The starting design is a 116-residue nanobody directed against a dimethylmenaquinone methyltransferase from Cellvibrionaceae, of which the sequence here may be a single domain. How the nanobody sits on this target is uncertain, as it has no reliably modelled placement. All structures and binding effects are computed rather than measured, and they may be mistaken.

Target sequence: MNNIEARKTLLRRQTELAHRLSAVEADLQKTHSKDWDEQAQERENDEVLEAIASQTANELLQIKRVLHKLGDHSSYGVCKRCGQAIGKQRLSVIPETELCVGCANDTH

Starting nanobody: QLQLVESGGGLVQAGGSLRLSCTASGSYELIGWFRQGPGKEREFVAVILRPSGRTYYVDSVKGRFTISRDNAKNTLYLQMNSLKSEDTAVYYCAAKEDLWDDHLYWGKGTRVTVSS

In silico complex, binder last:
């Protein structure tokens, strides 16, 4: 995947995730206003939505960093842990990755 | 009605691994795992969204637990590695038919005990 295709993919994903985050945050506001006799079930549902929101927000930050690197051609495709180049095949599958295969697999 | 049946629980030593399964009898937009430890409230562990396949985990299990699906068998898995005593709990499969509906469907649970 070339940098033009990677940027296009990341911009589309950024739009999708921003919409998801907004929808999840709006739903969490509604859930907090529901009546108290349903609160235990709503709390469990809120835990799921909060996890989705947190990870979506973190992924959006990752995409923003990678898009910035693509825009100025500075450090795109360089592993942030070890400094080695990220393989082209890995970038074609996961254009937002900031880790090489070795560093990504270090714990599993 | 969406029905969920868990299996794979058991006794395992700390540092060990265990794989839980959940078979679903219908369609859903989200499916995953909660757990309830002794004297604790039931807590979120991990979920996977359909159709995107995106996964979400509680921080305490990241890097140790992996959630996955087998579409052909309509089966959800939780691979639990590097188990700790604090992972001892009843693990529940849970699913939502509609992501924006508040209703969660629950299995009966499967017990996991991690001994030191």
């Amino acid at each position: 995947m070339n940098n033009i295709e990677a940027r296009k993919t990341l911009l589309r994903r950024q739009t999708e995730l921003a919409h998801r985050l907004s929808a999840v945050e709006a739903d969490l506001q509604k859930t907090h206003s529901k009546d108290w006799d349903e609160q235990a079930q709503e709390r469990e549902n809120d835990e799921v939505l909060e996890a989705i929101a947190s990870q979506t927000a973190n992924e959006l930050l990752q995409i923003k960093r990678v898009l910035h690197k693509l825009g100025d051609h500075s450090s795109y495709g360089v592993c942030k842990r070890c400094g080695q180049a990220i393989g082209k095949q890995r970038l074609s599958v996961i254009p937002e990755t900031e880790l090489c295969v070795g560093c990504a697999n270090d714990t599993h | 009605q969406l029905q969920l049946v868990e299996s794979g629980g058991g006794l395992v030593q700390a540092g060990g691994s265990l794989r839980l399964s959940c078979t679903a009898s219908g369609s859903y937009e989200l499916i995953g795992w909660f757990r309830q430890g002794p004297g604790k409230e039931r807590e979120f562990v991990a979920v996977i969204l359909r159709p995107s396949g995106r996964t979400y985990y509680v921080d305490s299990v990241k890097g140790r637990f992996t959630i996955s699906r087998d579409n052909a068998k309509n089966t959800l898995y939780l691979q639990m590695n590097s188990l700790k005593s604090e992972d001892t709990a009843v693990y529940y499969c849970a699913a939502k038919e509609d992501l924006w509906d508040d209703h969660l469907y629950w299995g009966k649970g499967t017990r996991v005990t991690v001994s030191s």

Residues are numbered sequentially along each chain, not by an antibody scheme. All mutations are in the binder, and each mutant is compared with the current lead, initially the starting design.

## H103Y

Predicted binding is reduced by H103Y, in the third complementarity-determining loop (CDR3). A larger phenol replaces the imidazole ring, but neither version is placed reliably enough for contacts to explain the loss.

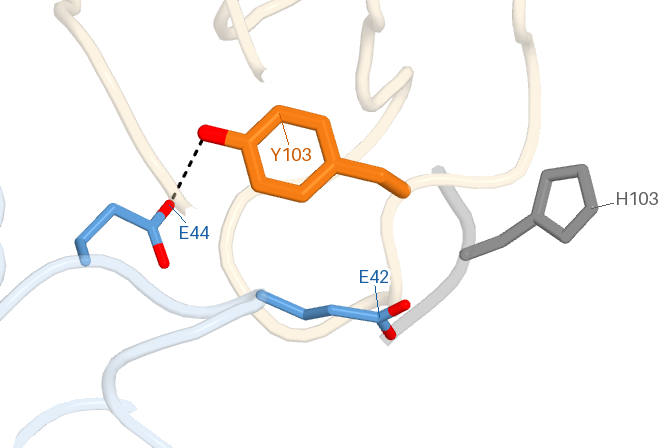
H103Y near target E42 and E44, with the old side chain gray, the new one orange and target residues blue. Throughout, dashed lines are the polar contacts of just the one model drawn; the description keeps to bonds found in a majority of the models.

## R54H and Y56L

With R54H and Y56L, in and beside CDR2, predicted affinity decreases. The pair gives up a dependable positive charge and the tyrosine ring. The placement remains uncertain, and neither mutation can be singled out.

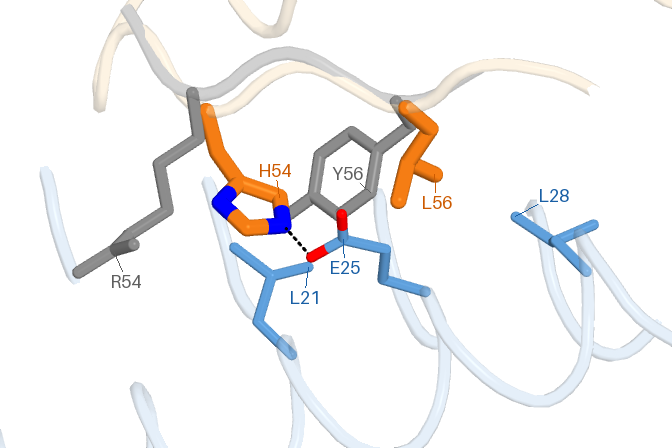
R54H and Y56L near target L21, E25 and L28, with the old binder overlaid on the new pose.

## Y56N and L104H

Combining Y56N with L104H in CDR3 reduces predicted binding. Both make a largely hydrophobic side chain more polar, although no trustworthy interface is available to show what is lost.

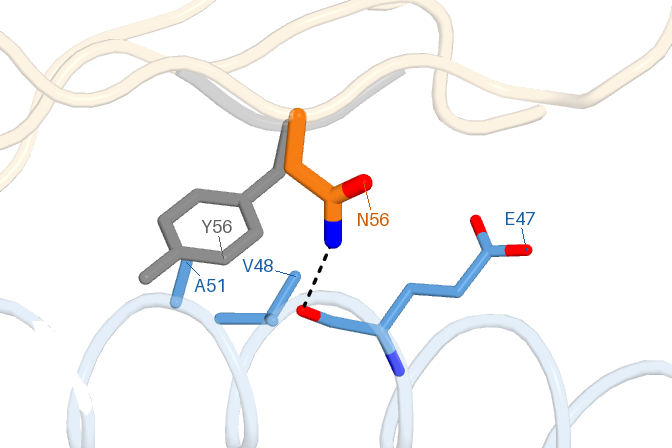
Overlay of Y56N near target E47, V48 and A51.

## L104H

On its own, L104H also decreases predicted affinity. The histidine is therefore unfavorable even with binder Y56 intact, for reasons the unsettled pose cannot reveal.

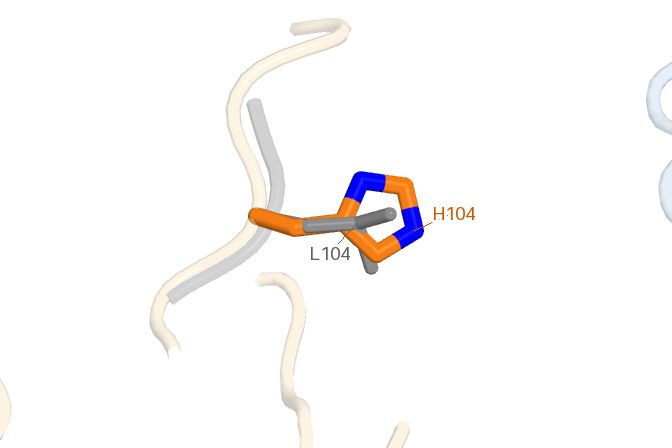
Overlay of L104H, with no target residue close enough to draw.

## W100N and L104Q

Predicted binding is reduced when CDR3 carries W100N and L104Q. Two hydrophobic side chains become amides, which are costlier to remove from water, but no dependable contacts connect this to the result.

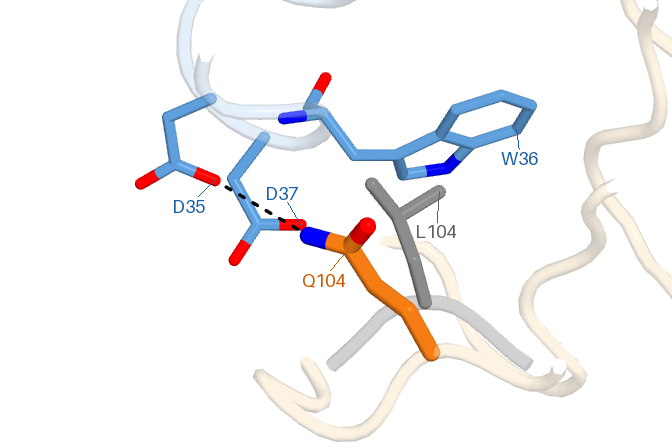
Overlay of L104Q near target D35, W36 and D37.

## W100N

W100N alone is enough to decrease predicted affinity. The complex is still poorly defined, so a need for nonpolar surface at this position is only a tentative inference.

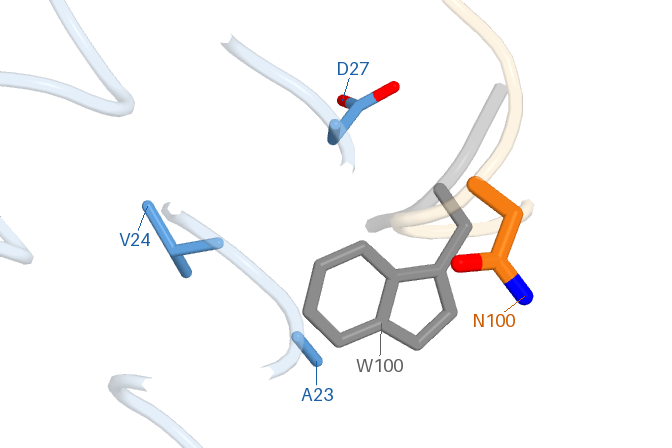
W100N near target A23, V24 and D27.

## H103T

The mutation H103T reduces predicted binding. Small, branched threonine thus joins bulky tyrosine in falling short of histidine, with no reliable structure to say why.

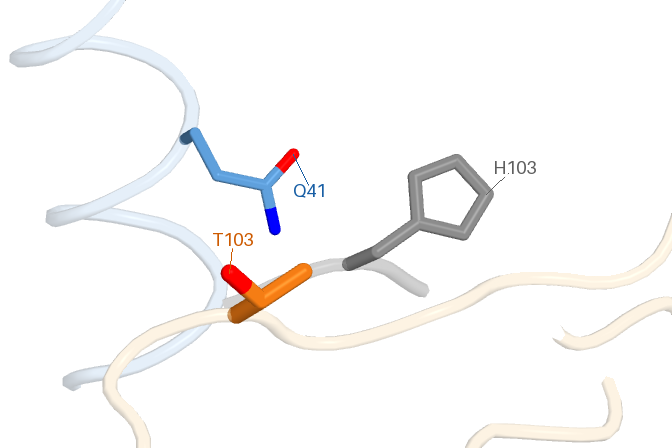
H103T near target Q41.

## L104S

Predicted affinity decreases with L104S. Serine removes most of leucine's hydrocarbon and adds a hydroxyl, and the binder's position stays undetermined.

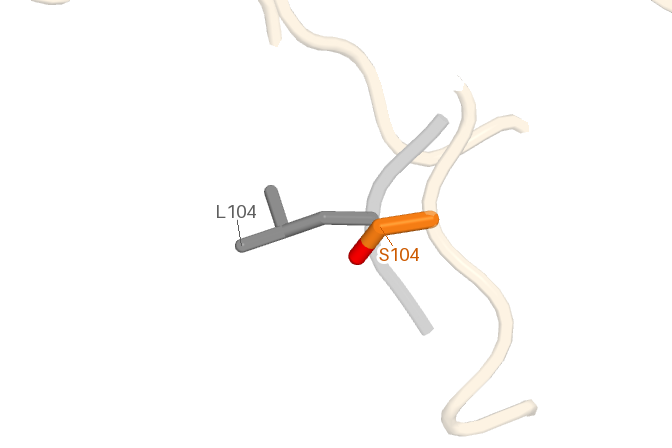
Overlay of L104S, with no target residue within drawing range.

## L104N

L104N likewise reduces predicted binding, again without a settled pose. Asparagine is close to leucine in size, so together with histidine and serine it suggests that polarity is unwelcome here.

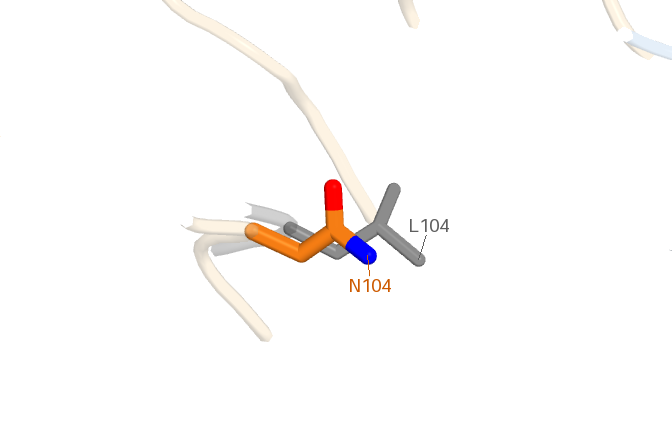
Overlay of L104N, with no target residue near enough to show.

## W100Y

Predicted binding is essentially unchanged by W100Y. The tyrosine rests against A23 and V24, a nonpolar patch on a target helix, though there are no reliable tryptophan contacts for comparison. Keeping an aromatic ring may preserve what asparagine loses. The starting design remains the current lead.

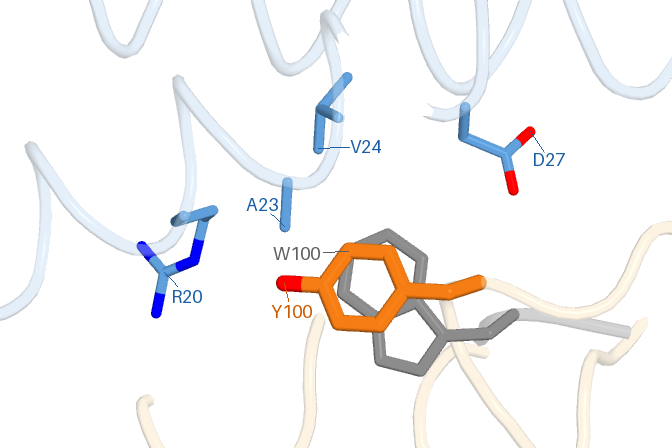
W100Y near target R20, A23, V24 and D27.

## L104W

With L104W, predicted affinity increases greatly, and this mutant becomes the current lead. Whereas leucine has no assignable partners, tryptophan lies against target V48 and hydrogen-bonds to target N45, about one helical turn away. Its indole combines a broad nonpolar face with an NH donor, which plausibly lets it serve both neighbors. The smaller polar replacements can form hydrogen bonds but offer much less surface for packing.

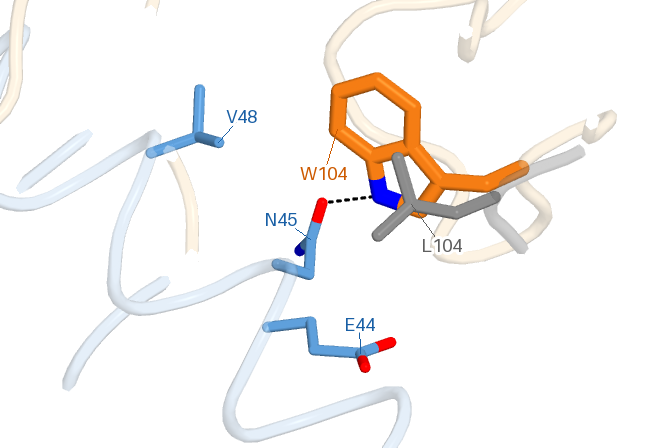
L104W near target E44, N45 and V48.

## L99R

Adding L99R in CDR3 reduces predicted binding. Leucine only grazes target L49 and I52, while arginine packs against I52, hydrogen-bonds to T56 and forms a salt bridge with E59. The binder also adopts a different pose, however, so these attractive local contacts may come at the expense of the overall fit.

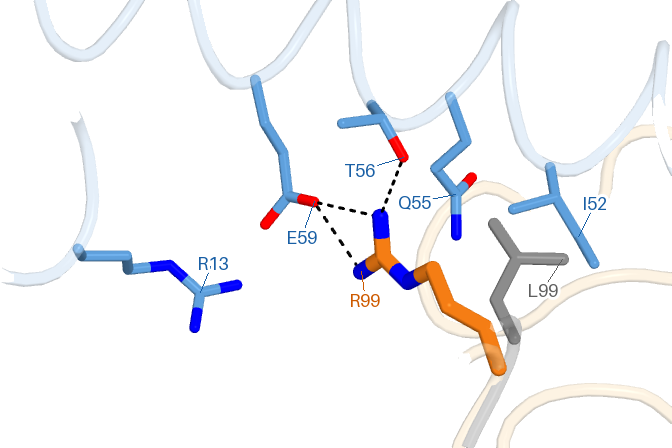
Overlay of L99R near target I52, T56 and E59.

## L30H and R54W

Predicted affinity decreases sharply with L30H in CDR1 and R54W in CDR2. In the current lead, binder L30 lightly contacts target V48 and I52, and binder R54 forms a salt bridge with target E59 despite lying near the target's positive R13 and R20. The mutant can no longer be placed with confidence. Losing the bridge, adding bulk or bringing polarity to a hydrophobic patch could each contribute.

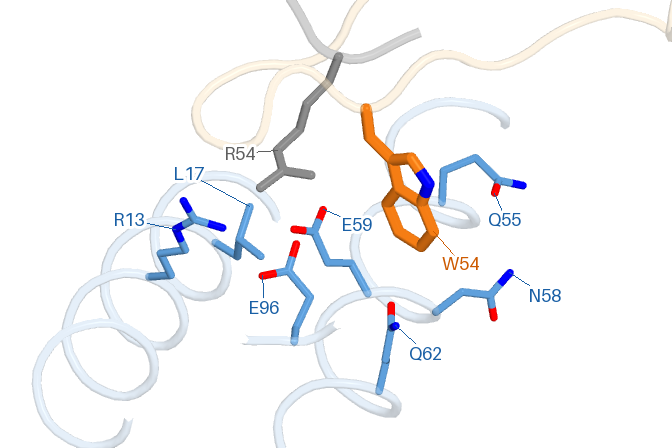
R54W near target R13, L17, Q55 and E59.

## V47M and D101N

The framework mutation V47M, paired with D101N in CDR3, reduces predicted binding. Methionine meets target V48 just as valine does, and binder residue 101 keeps its marginal contact with target N45. Elsewhere, binder W104 loses its hydrogen bond to N45 and simply rests against it. That indirect change may explain the cost, but it cannot be assigned to either mutation.

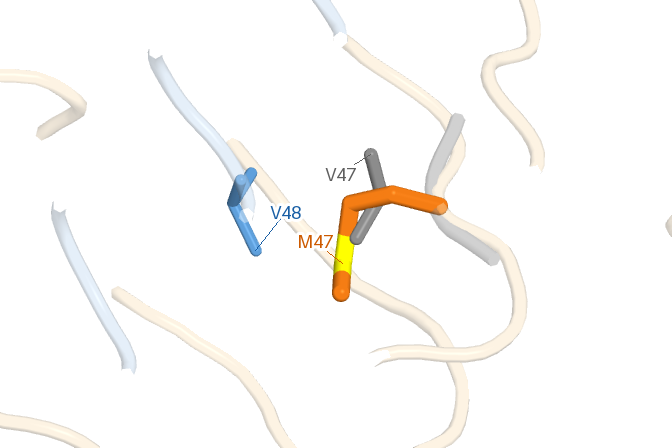
V47M near target V48.

## T55Q

T55Q in CDR2 leaves predicted binding about unchanged and is not retained. A glancing contact with target Q55 becomes a backbone hydrogen bond. Such a bond does not require a particular binder side chain, which may be why glutamine offers no clear advantage.

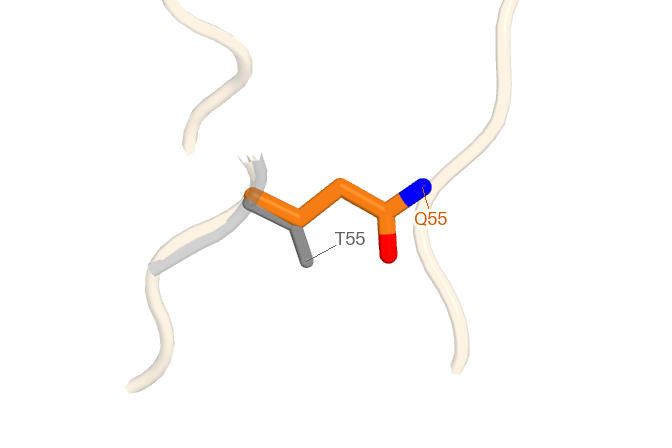
T55Q, with no target residue close enough to draw.

## W100L

Predicted binding is improved by W100L, which joins L104W in the current lead. Leucine covers the same target residues as tryptophan: A23, V24 and D27. Elsewhere, binder R42 gains packing against target E44, while binder D102 loses both an unfavorable approach to target D27 and a hydrogen bond to target N45. Taken with the asparagine and tyrosine results on the starting design, this suggests that the site needs nonpolar surface but no ring, and that a compact side chain may let its neighbors settle better.

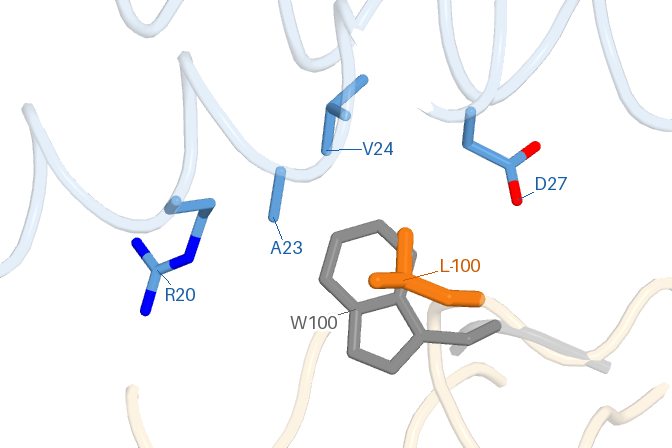
W100L near target R20, A23, V24 and D27.

## T55S and Y56I

Together, T55S and Y56I decrease predicted affinity. Serine keeps the backbone hydrogen bond to target Q55 that threonine makes in the current lead, and isoleucine, like tyrosine, contacts target A51, I52 and Q55.

The differences lie further away. Binder F44 loses a backbone hydrogen bond to target E47, and binder D102 again approaches target D27. In return, binder L49 and L99 gain packing against target I52 and L49, respectively, and binder R54 is no longer close to target R20. These mixed changes give no clear explanation.

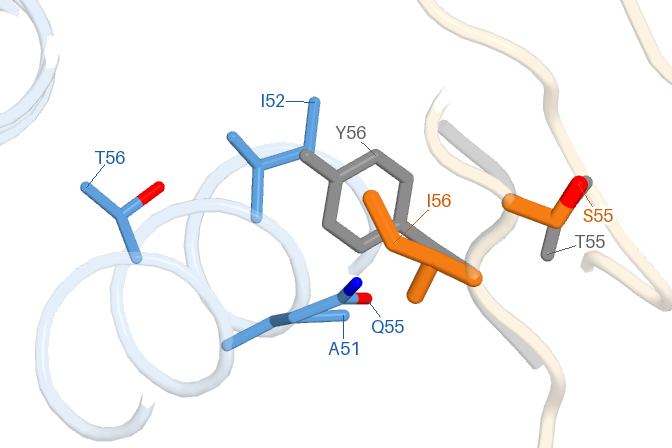
T55S and Y56I near target A51, I52, Q55 and T56.

## S52D and D102R

Predicted affinity increases with S52D in CDR2 and D102R in CDR3, and both are kept. Binder S52 has no steady partner, whereas aspartate forms a salt bridge with target R20. Binder D102 lies near the like-charged target E42, whereas arginine forms salt bridges with target D27 and E42 and hydrogen-bonds to the D27 backbone. Each mutation complements the local charge, which probably underlies the gain, but their separate contributions are unknown.

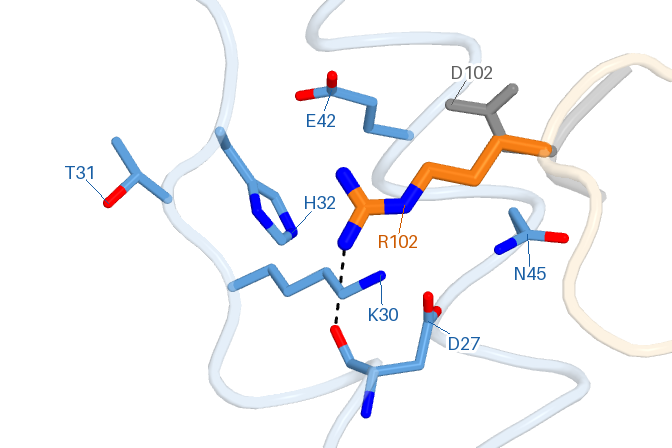
D102R near target D27, K30, T31, H32, E42 and N45.

## The resulting design

The best design overall carries S52D, W100L, D102R and L104W. Its predicted binding is greatly improved over the start, and its interface is modelled with confidence.

Final nanobody: QLQLVESGGGLVQAGGSLRLSCTASGSYELIGWFRQGPGKEREFVAVILRPDGRTYYVDSVKGRFTISRDNAKNTLYLQMNSLKSEDTAVYYCAAKEDLLDRHWYWGKGTRVTVSS

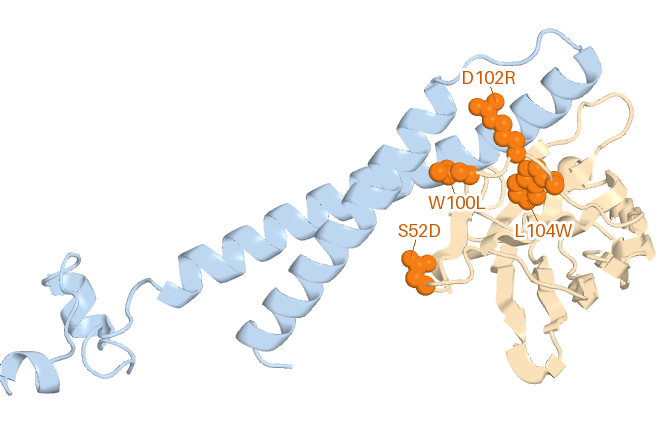
The final complex, with the target pale blue, the binder pale orange and side chains that differ from the start as orange spheres.

The predictions favor a binder that covers two hydrophobic patches on the target's helices. Around target V48, A51 and I52, the cover comes from binder L30, F34, F44, V47, Y56 and W104. Tryptophan at 104, which also hydrogen-bonds to target N45, has the strongest support from a single mutation. At target A23 and V24, leucine is the favored side chain for binder position 100.

Around these patches, the predictions favor complementary charges: an acid at binder position 52 for target R20, and arginine at 102 for target D27 and E42, although these two are tested only together. Binder R54, E41 and R42 add salt bridges to target E59, R43 and E44, respectively.

The predictions disfavor asparagine at binder position 100, smaller polar residues at 104, tyrosine or threonine at 103, and arginine at 99. Every mutant that replaces binder R54 or Y56 also has reduced predicted binding, though always alongside a second mutation. Both residues are best retained, and changes that shift the pose or break the hydrogen bond from binder W104 to target N45 are best avoided.